# Editing an antibody against an AraC/XylS-type helix-turn-helix protein

Our target is the HTH araC/xylS-type domain-containing protein from Marinithermofilum abyssi.

Target sequence: MFKKTTGVSPKRYLNQIRIEQAKRLLLKGDKNNTEICLMVGFNDPSHYYSVFRNMTGFSPLAFKHRHS

Starting antibody Fv, numbered sequentially along each chain: VH: QVQLVQSGAEVKKPGASVKVSCKASGFTSTFSPMHWVRQAPGQRLEWMGWIVLAVDVIIYDAKFQGRVTITRDTSASTAYMELSSLRSEDTAVYYCARGYDADLPFDVWGQGTLVTVSS VL: DIVMTQSPDSLAVSLGERATINCKSSQSLFDSLLGTNDLAWYQQKPGQPPKLLIYWASRRASGVPDRFSGSGSGTDFTLTISSLQAEDVAVYYCKQDEDYPTFGGGTKVEIK

The two are predicted to dock like this:
Amino acid sequence: MFKKTTGVSPKRYLNQIRIEQAKRLLLKGDKNNTEICLMVGFNDPSHYYSVFRNMTGFSPLAFKHRHS
Amino acid sequence: QVQLVQSGAEVKKPGASVKVSCKASGFTSTFSPMHWVRQAPGQRLEWMGWIVLAVDVIIYDAKFQGRVTITRDTSASTAYMELSSLRSEDTAVYYCARGYDADLPFDVWGQGTLVTVSS
Amino acid sequence: DIVMTQSPDSLAVSLGERATINCKSSQSLFDSLLGTNDLAWYQQKPGQPPKLLIYWASRRASGVPDRFSGSGSGTDFTLTISSLQAEDVAVYYCKQDEDYPTFGGGTKVEIK
């Protein structure tokens, strides 16, 4: 039932959850981007950057800079 | 080492419920979903749903909505799948599966739990 | 749901020869954000859980021998075993996760 009310696929919803956690970790400031990538479950940094930019409009580094 | 260990085989009567456990160990991220997939004898695999243990977010396939309940015990790194109102066509091996890396499709599988539904 | 159709249902191949398995999806599996096709191949032997062979249509999983390769894009995909070994006797499944995950019907590979 959850899927039908959101209109997003399981993959897209998972990526939303992962990016929200990544944003929190970036702003906390005690982990580098490589660590954060792995902690939120990405093994491929290029995929992490792509999803992060798609969801936030910024690279992880630019996001940290603008919001901290 | 990364592994998923499931509870043992079960024999049930029609109309009963079954609850299968899946204990995870060795995983570094809890944002990789725990999937439940079943396979009836001689049939293709069917995805049932997933849970993200870290945040208790659950998605079910529409085919099982209303009969399946996925839950977690985060203190034991364990997920549970309960299927109610069992019918003979629910006889299958039930797997939990998880991506070691959340970018990968499920590459770590439990050993499987045979559930037999017979009158 | 995206329907996955495999062909053939079964295949007999001599040791050392090429085995080719096809999978078609009812909708495109291409993810334009990542530039990937969300198609995986699994190998399953009797009494065992599936083993991931190929993901993103063509990327080999860790520890998978290089005789296994995947190709294709959009809706048409192929798994190739370039030189069949005895341990490759199994049922092979394709799976998509562009939307709610669905599996193909499987292709049984046997030694001729």

Every structure here is generated by a model, and every effect on binding is predicted from those structures rather than measured.

## Around target P10, K11 and L14

We begin with VH W50A, VH I59A and VL L34N, which together are predicted to impair binding severely. In the starting design, VH W50 rests against target P10, VH I59 against target P10 and Y13, and VL L34 against target H47. After the edits, the antibody cannot be placed reliably, so we have no new contacts to inspect. Removing so much nonpolar surface is a plausible cause, though we cannot single out an edit. The starting design remains our best so far, the incumbent.

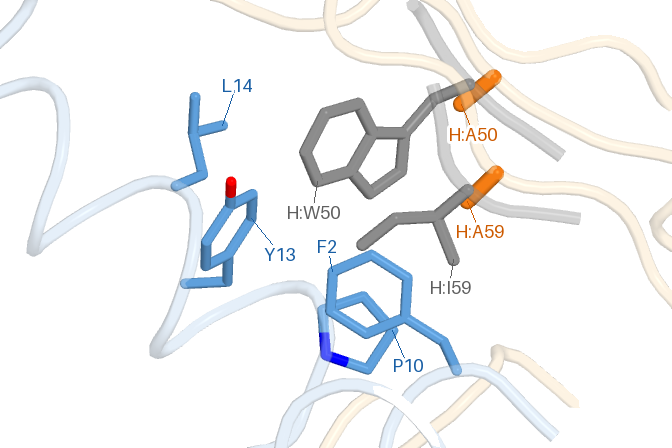
VH I59A and VH W50A beside target F2, P10, Y13 and L14, with old side chains in gray, new ones in orange and target residues in blue. Throughout, dashed lines are the polar contacts of just the one model drawn; some don't hold up in repeat predictions, and the text doesn't count them.

Next, VH V52S with VL D38S is expected to reduce affinity. The aspartate at VL 38 forms a salt bridge with target K11, whereas serine offers a hydrogen bond without the charge. The valine at VH 52 grazes target L14 and I17, and serine keeps only the touch on L14. Either loss could matter, and we keep neither edit.

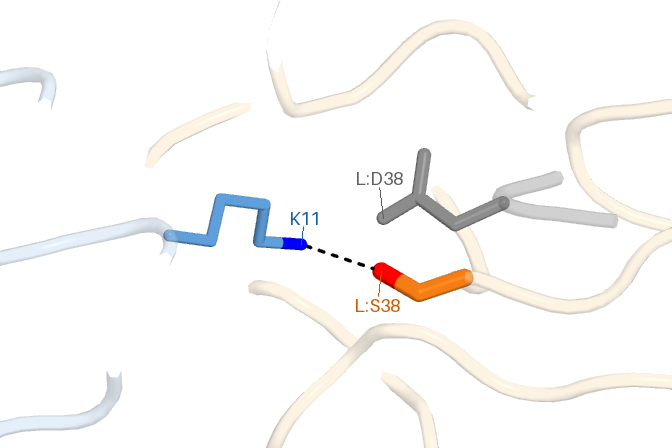
VL D38S beside target K11.

VH P33E, on its own, is predicted to destabilize the complex. Locally it looks attractive, since glutamate retains proline's contact with target L14 and adds a salt bridge to target R18. But the antibody shifts. Some other contacts form, while VH F31 leaves target I17, VH V57 leaves target Y13 and VH I59 leaves target P10. The new charge pairing apparently cannot pay for the disturbed packing, and proline stays.

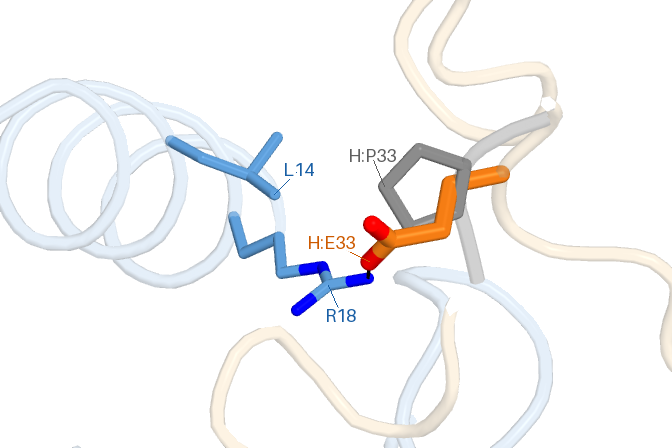
VH P33E with target L14 and R18, the old binder overlaid on the new pose.

Now we try VL Y100W, which is expected to enhance affinity. Both tyrosine and tryptophan lie against target P10, so the partner is unchanged. Proline rings sit well on aromatic faces, and the broader indole may simply cover this one better. The edit enters the incumbent.

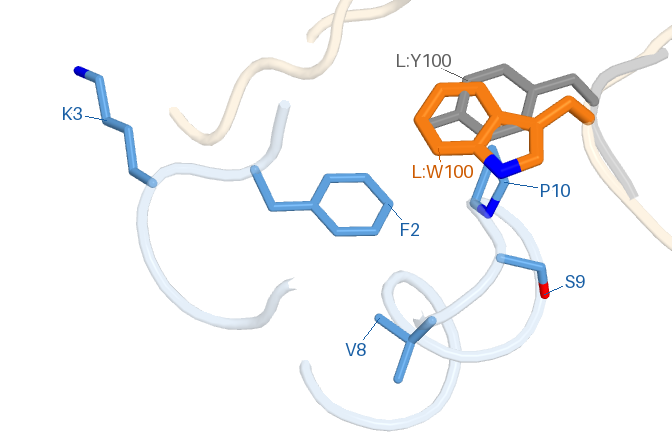
VL Y100W among target F2, K3, V8, S9 and P10.

## The Y13 and I17 face and its neighbors

The next step combines VH T30P, VH V57A and VH Y100D, and it is predicted to improve binding. Proline at VH 30 brushes target M39, where threonine has no lasting contact. Neither residue at VH 100 engages the target steadily. Alanine at VH 57 keeps valine's contacts with target Y13 and I17, and VH W50 now reaches target L14 and I17. Perhaps a smaller neighbor lets the tryptophan settle against the helix, but the credit belongs to the group. All three edits go forward.

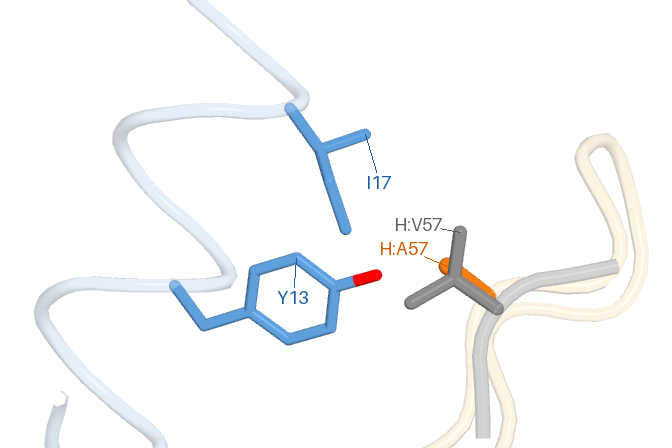
VH V57A facing target Y13 and I17.

What about VH V52A? It is expected to reduce affinity. Valine only skims target L14 in the incumbent, and alanine makes no steady contact. Yet VH W50 and VH A57 both lose target I17, and VH D103 loses a hydrogen bond to target H47. This suggests that valine supports the residues around it, a role its own contacts would hardly reveal. We keep it.

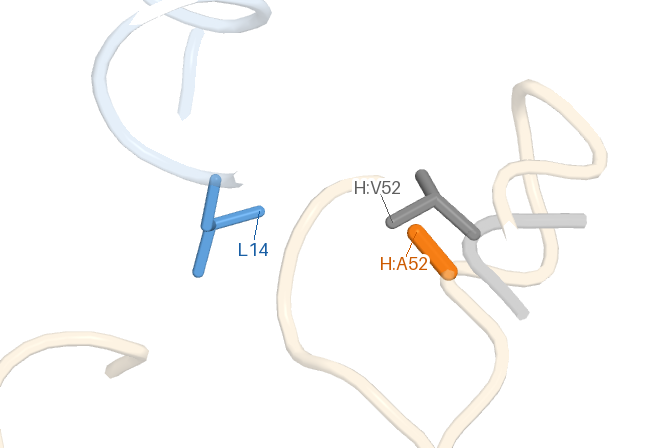
VH V52A near target L14.

With VL D99Y, predicted binding is essentially unchanged. A glancing contact with target S9 gives way to an equally faint one with target P10. The aromatic ring seems to find little surface to cover from here, and the incumbent stands.

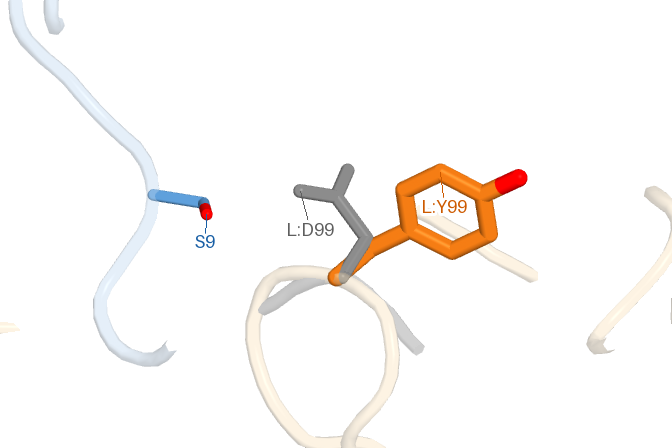
VL D99Y near target S9.

Pairing VH A57H with VL D99E is predicted to impair binding. Histidine stays against target I17 and exchanges alanine's packing with target Y13 for a hydrogen bond. The glutamate remains peripheral, brushing target P10 as well as S9. A bulkier, more polar residue at VH 57 may suit this hydrophobic face poorly, although the pair does not isolate that effect. Both edits are dropped.

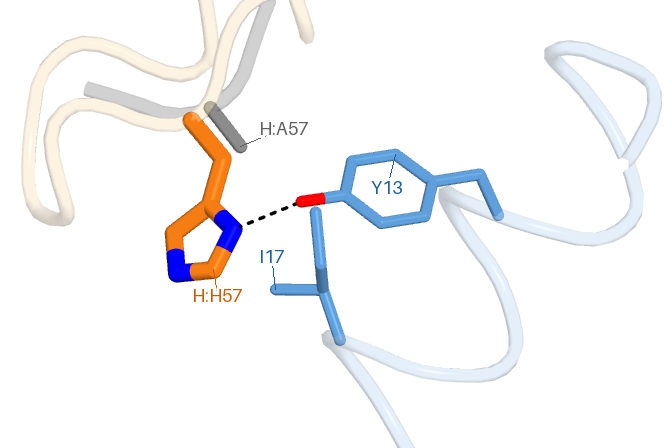
VH A57H facing target Y13 and I17.

## From target R18 across to the H47 helix

VH P33D and VL L34S together are predicted to destabilize the complex greatly. Aspartate still meets target L14, while serine trades leucine's packing against target H47 for a hydrogen bond with target S50 involving the backbone. The third VH loop gains contacts, but VH W50 and VH A57 lose target I17, and VH I59 loses target P10. Once again, an acid at VH 33 accompanies poorer hydrophobic packing, though here the VL edit may share the blame. We stay with the incumbent.

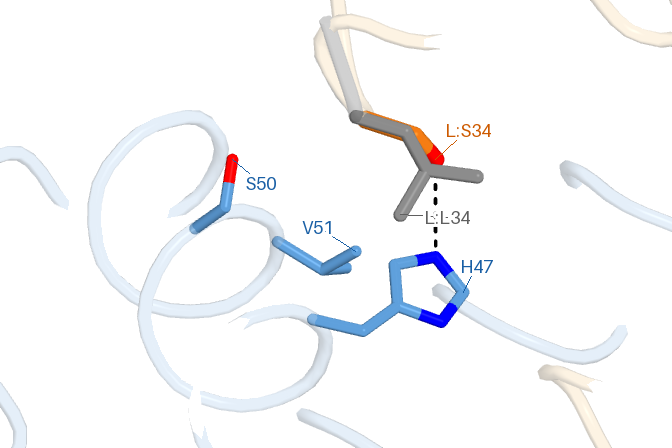
VL L34S with target H47, S50 and V51, the old binder overlaid on the new pose.

Then come VH D101G and VL L33S, a combination expected to reduce affinity. Glycine gives up the aspartate's hydrogen bond and packing with target N43, leaving faint contacts there and at target G41. Serine merely skims target S50 and N54, whereas leucine lies against V51 and N54. VL W100 also loses target S9. New contacts from VH A102 and VH D103 apparently fail to compensate, and we discard the pair.

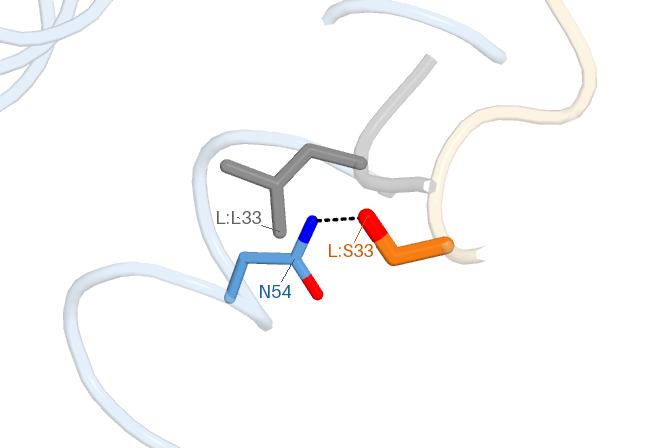
VL L33S beside target N54, with the old binder superimposed on the new pose.

## Target K11 and the patch around V40

Changing the third VL loop with D97W, E98D and W100E leaves predicted affinity about where it is. VL 97 stays at the fringe of target K11 with either side chain. The shorter acid at VL 98 loses its salt bridge to that lysine, and glutamate at VL 100 keeps target P10 but gives up K4 and S9. We might expect a penalty, and the contacts do not explain its absence. None of these edits goes forward.

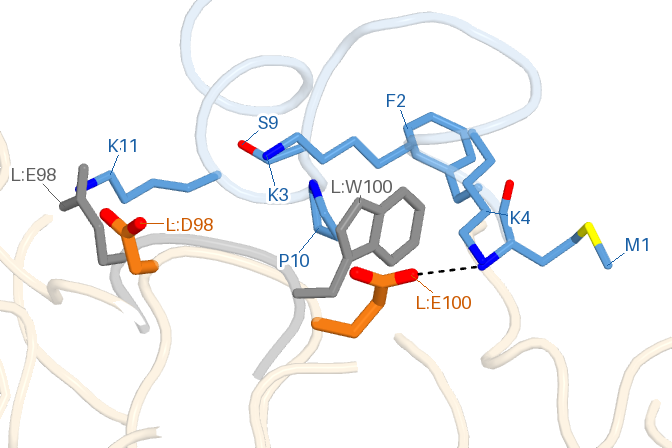
VL W100E and VL E98D near the target's amino-terminal residues, including K4, S9, P10 and K11.

VH F31M with VL D31W is predicted neither to stabilize nor to destabilize the complex appreciably. Methionine retains phenylalanine's contacts with target I17 and V40, and meets R18 in place of Q21. At VL 31, a salt bridge to target K11 becomes packing between tryptophan and the lysine. Each could be a fair exchange, or their effects could cancel. The incumbent holds.

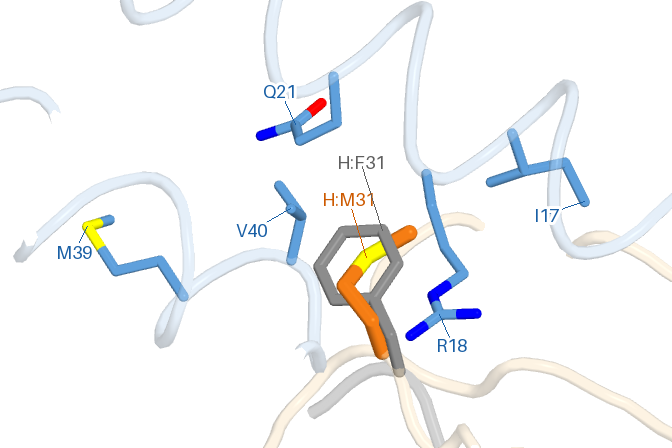
VH F31M among target I17, R18, Q21, M39 and V40.

## Target H47 and the VH loops

Our next step, VH I58T with VL L34M, is predicted to stabilize the complex. Isoleucine at VH 58 brushes target M1 and Y13, and threonine brushes only Y13. Methionine at VL 34 lies against target H47, just as leucine does. Its flexible, sulfur-containing side chain may fit the imidazole better, or threonine may suit the interface edge, but the contacts do not decide the matter. Both edits join the incumbent.

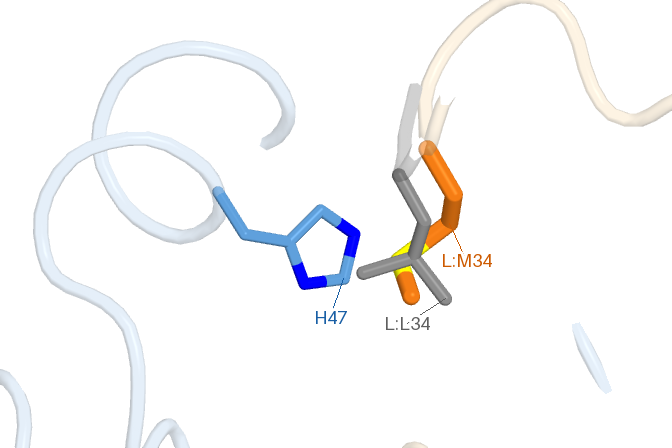
VL L34M against target H47.

For VH F106P, we see no appreciable change in predicted binding. Neither phenylalanine nor proline makes a sustained contact with the target, which may explain why such different side chains are tolerated. Phenylalanine is retained.

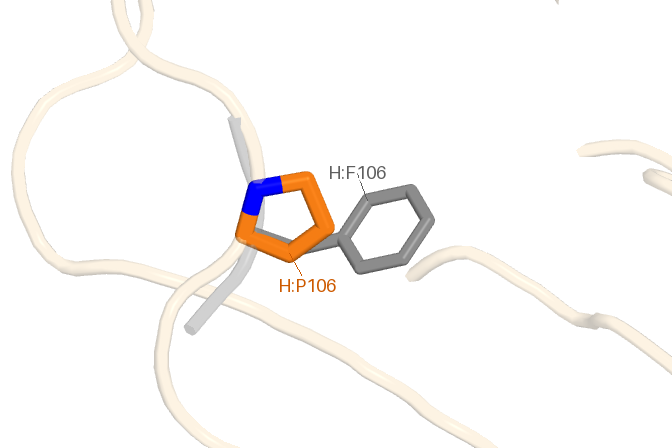
VH F106P, with no target residue close enough to be drawn.

Now VH F31M returns alongside the reversal VH T58I, and the pair is expected to reduce affinity. Methionine keeps target I17, R18 and V40 but loses Q21, while either residue at VH 58 just grazes target Y13. Since VH F31M appears in a neutral pair earlier, we might suspect the reversal. However, both its partner edit and the background differ, so the cause stays open. Neither edit is kept.

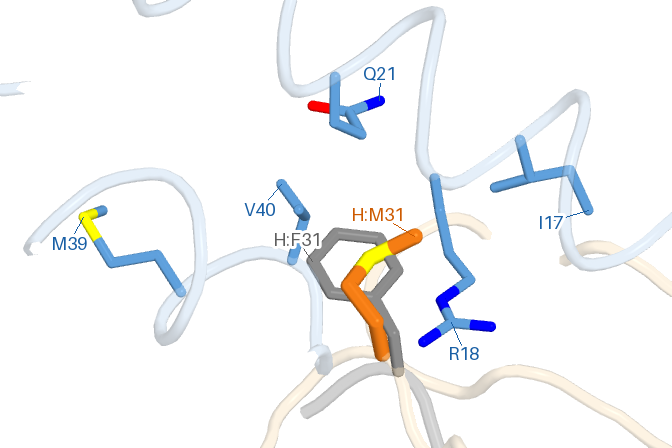
VH F31M beside target I17, R18, Q21, M39 and V40.

Taken together, VH F31L, VH V52S and VH T58N are predicted to impair binding sharply. Phenylalanine spans target I17, R18, Q21 and V40, whereas leucine manages only a faint contact with G41. Serine at VH 52 loses the light touch on target I17, and asparagine at VH 58 loses the one on target Y13. The antibody shifts and makes some new contacts, but VH A57 parts from target Y13, VH D101 loses its hydrogen bond to target N43, and VL E98 loses its salt bridge to target K11. Weakening this hydrophobic cluster seems to unsettle the wider interface, and the incumbent remains.

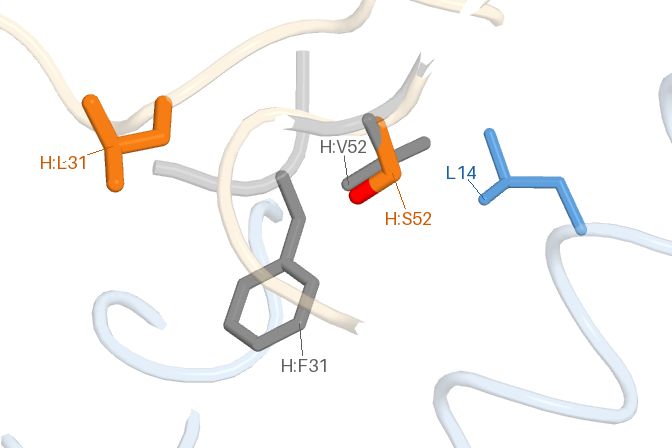
VH F31L and VH V52S with target L14, the old binder overlaid on the new pose.

## The whole interface

The best design overall carries VH T30P, V57A, I58T and Y100D, together with VL L34M and Y100W. These edits are expected to enhance affinity greatly over the start, although confidence in the modelled interface is only moderate.

Final sequences: VH: QVQLVQSGAEVKKPGASVKVSCKASGFTSPFSPMHWVRQAPGQRLEWMGWIVLAVDATIYDAKFQGRVTITRDTSASTAYMELSSLRSEDTAVYYCARGDDADLPFDVWGQGTLVTVSS VL: DIVMTQSPDSLAVSLGERATINCKSSQSLFDSLMGTNDLAWYQQKPGQPPKLLIYWASRRASGVPDRFSGSGSGTDFTLTISSLQAEDVAVYYCKQDEDWPTFGGGTKVEIK

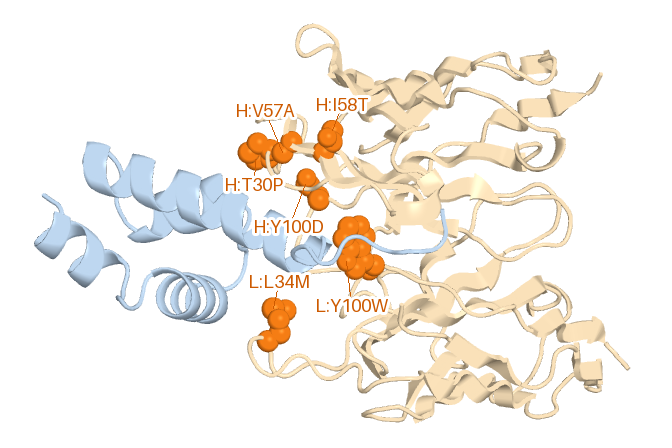
The whole final complex, with the target in pale blue, the binder in pale orange and the side chains that differ from the start as orange spheres.

So what does this target want from a binder? The predictions favor hydrophobic coverage of target P10, Y13, L14 and I17. VH W50 spans that face, flanked by VH P33, A57 and I59, with VH V52 apparently supporting the arrangement. Target P10 also meets the framework residue VH W47 and VL W100, where tryptophan is preferred to tyrosine. VH F31 extends the coverage toward target Q21 and V40.

Around that core, the favored design places acids opposite basic residues: VL D31, D38 and E98 at target K11, and VH D103 at target R18. Some of the pairing with K11 appears negotiable. VH D101 and VH D103 form hydrogen bonds with target N43 and H47 respectively, while the nonpolar VL L33 and M34 cover the target helix from H47 to N54.

The predictions argue against an acid at VH 33 and against shrinking VH V52. With less certainty, because the edits come in groups, they also disfavor stripping VH W50 and I59 to alanine, histidine at VH 57, leucine at VH 31, glycine at VH 101, and small polar residues at VL 33, 34 and 38. Above all, they favor preserving the hydrophobic fit over gaining a salt bridge or hydrogen bond at its expense.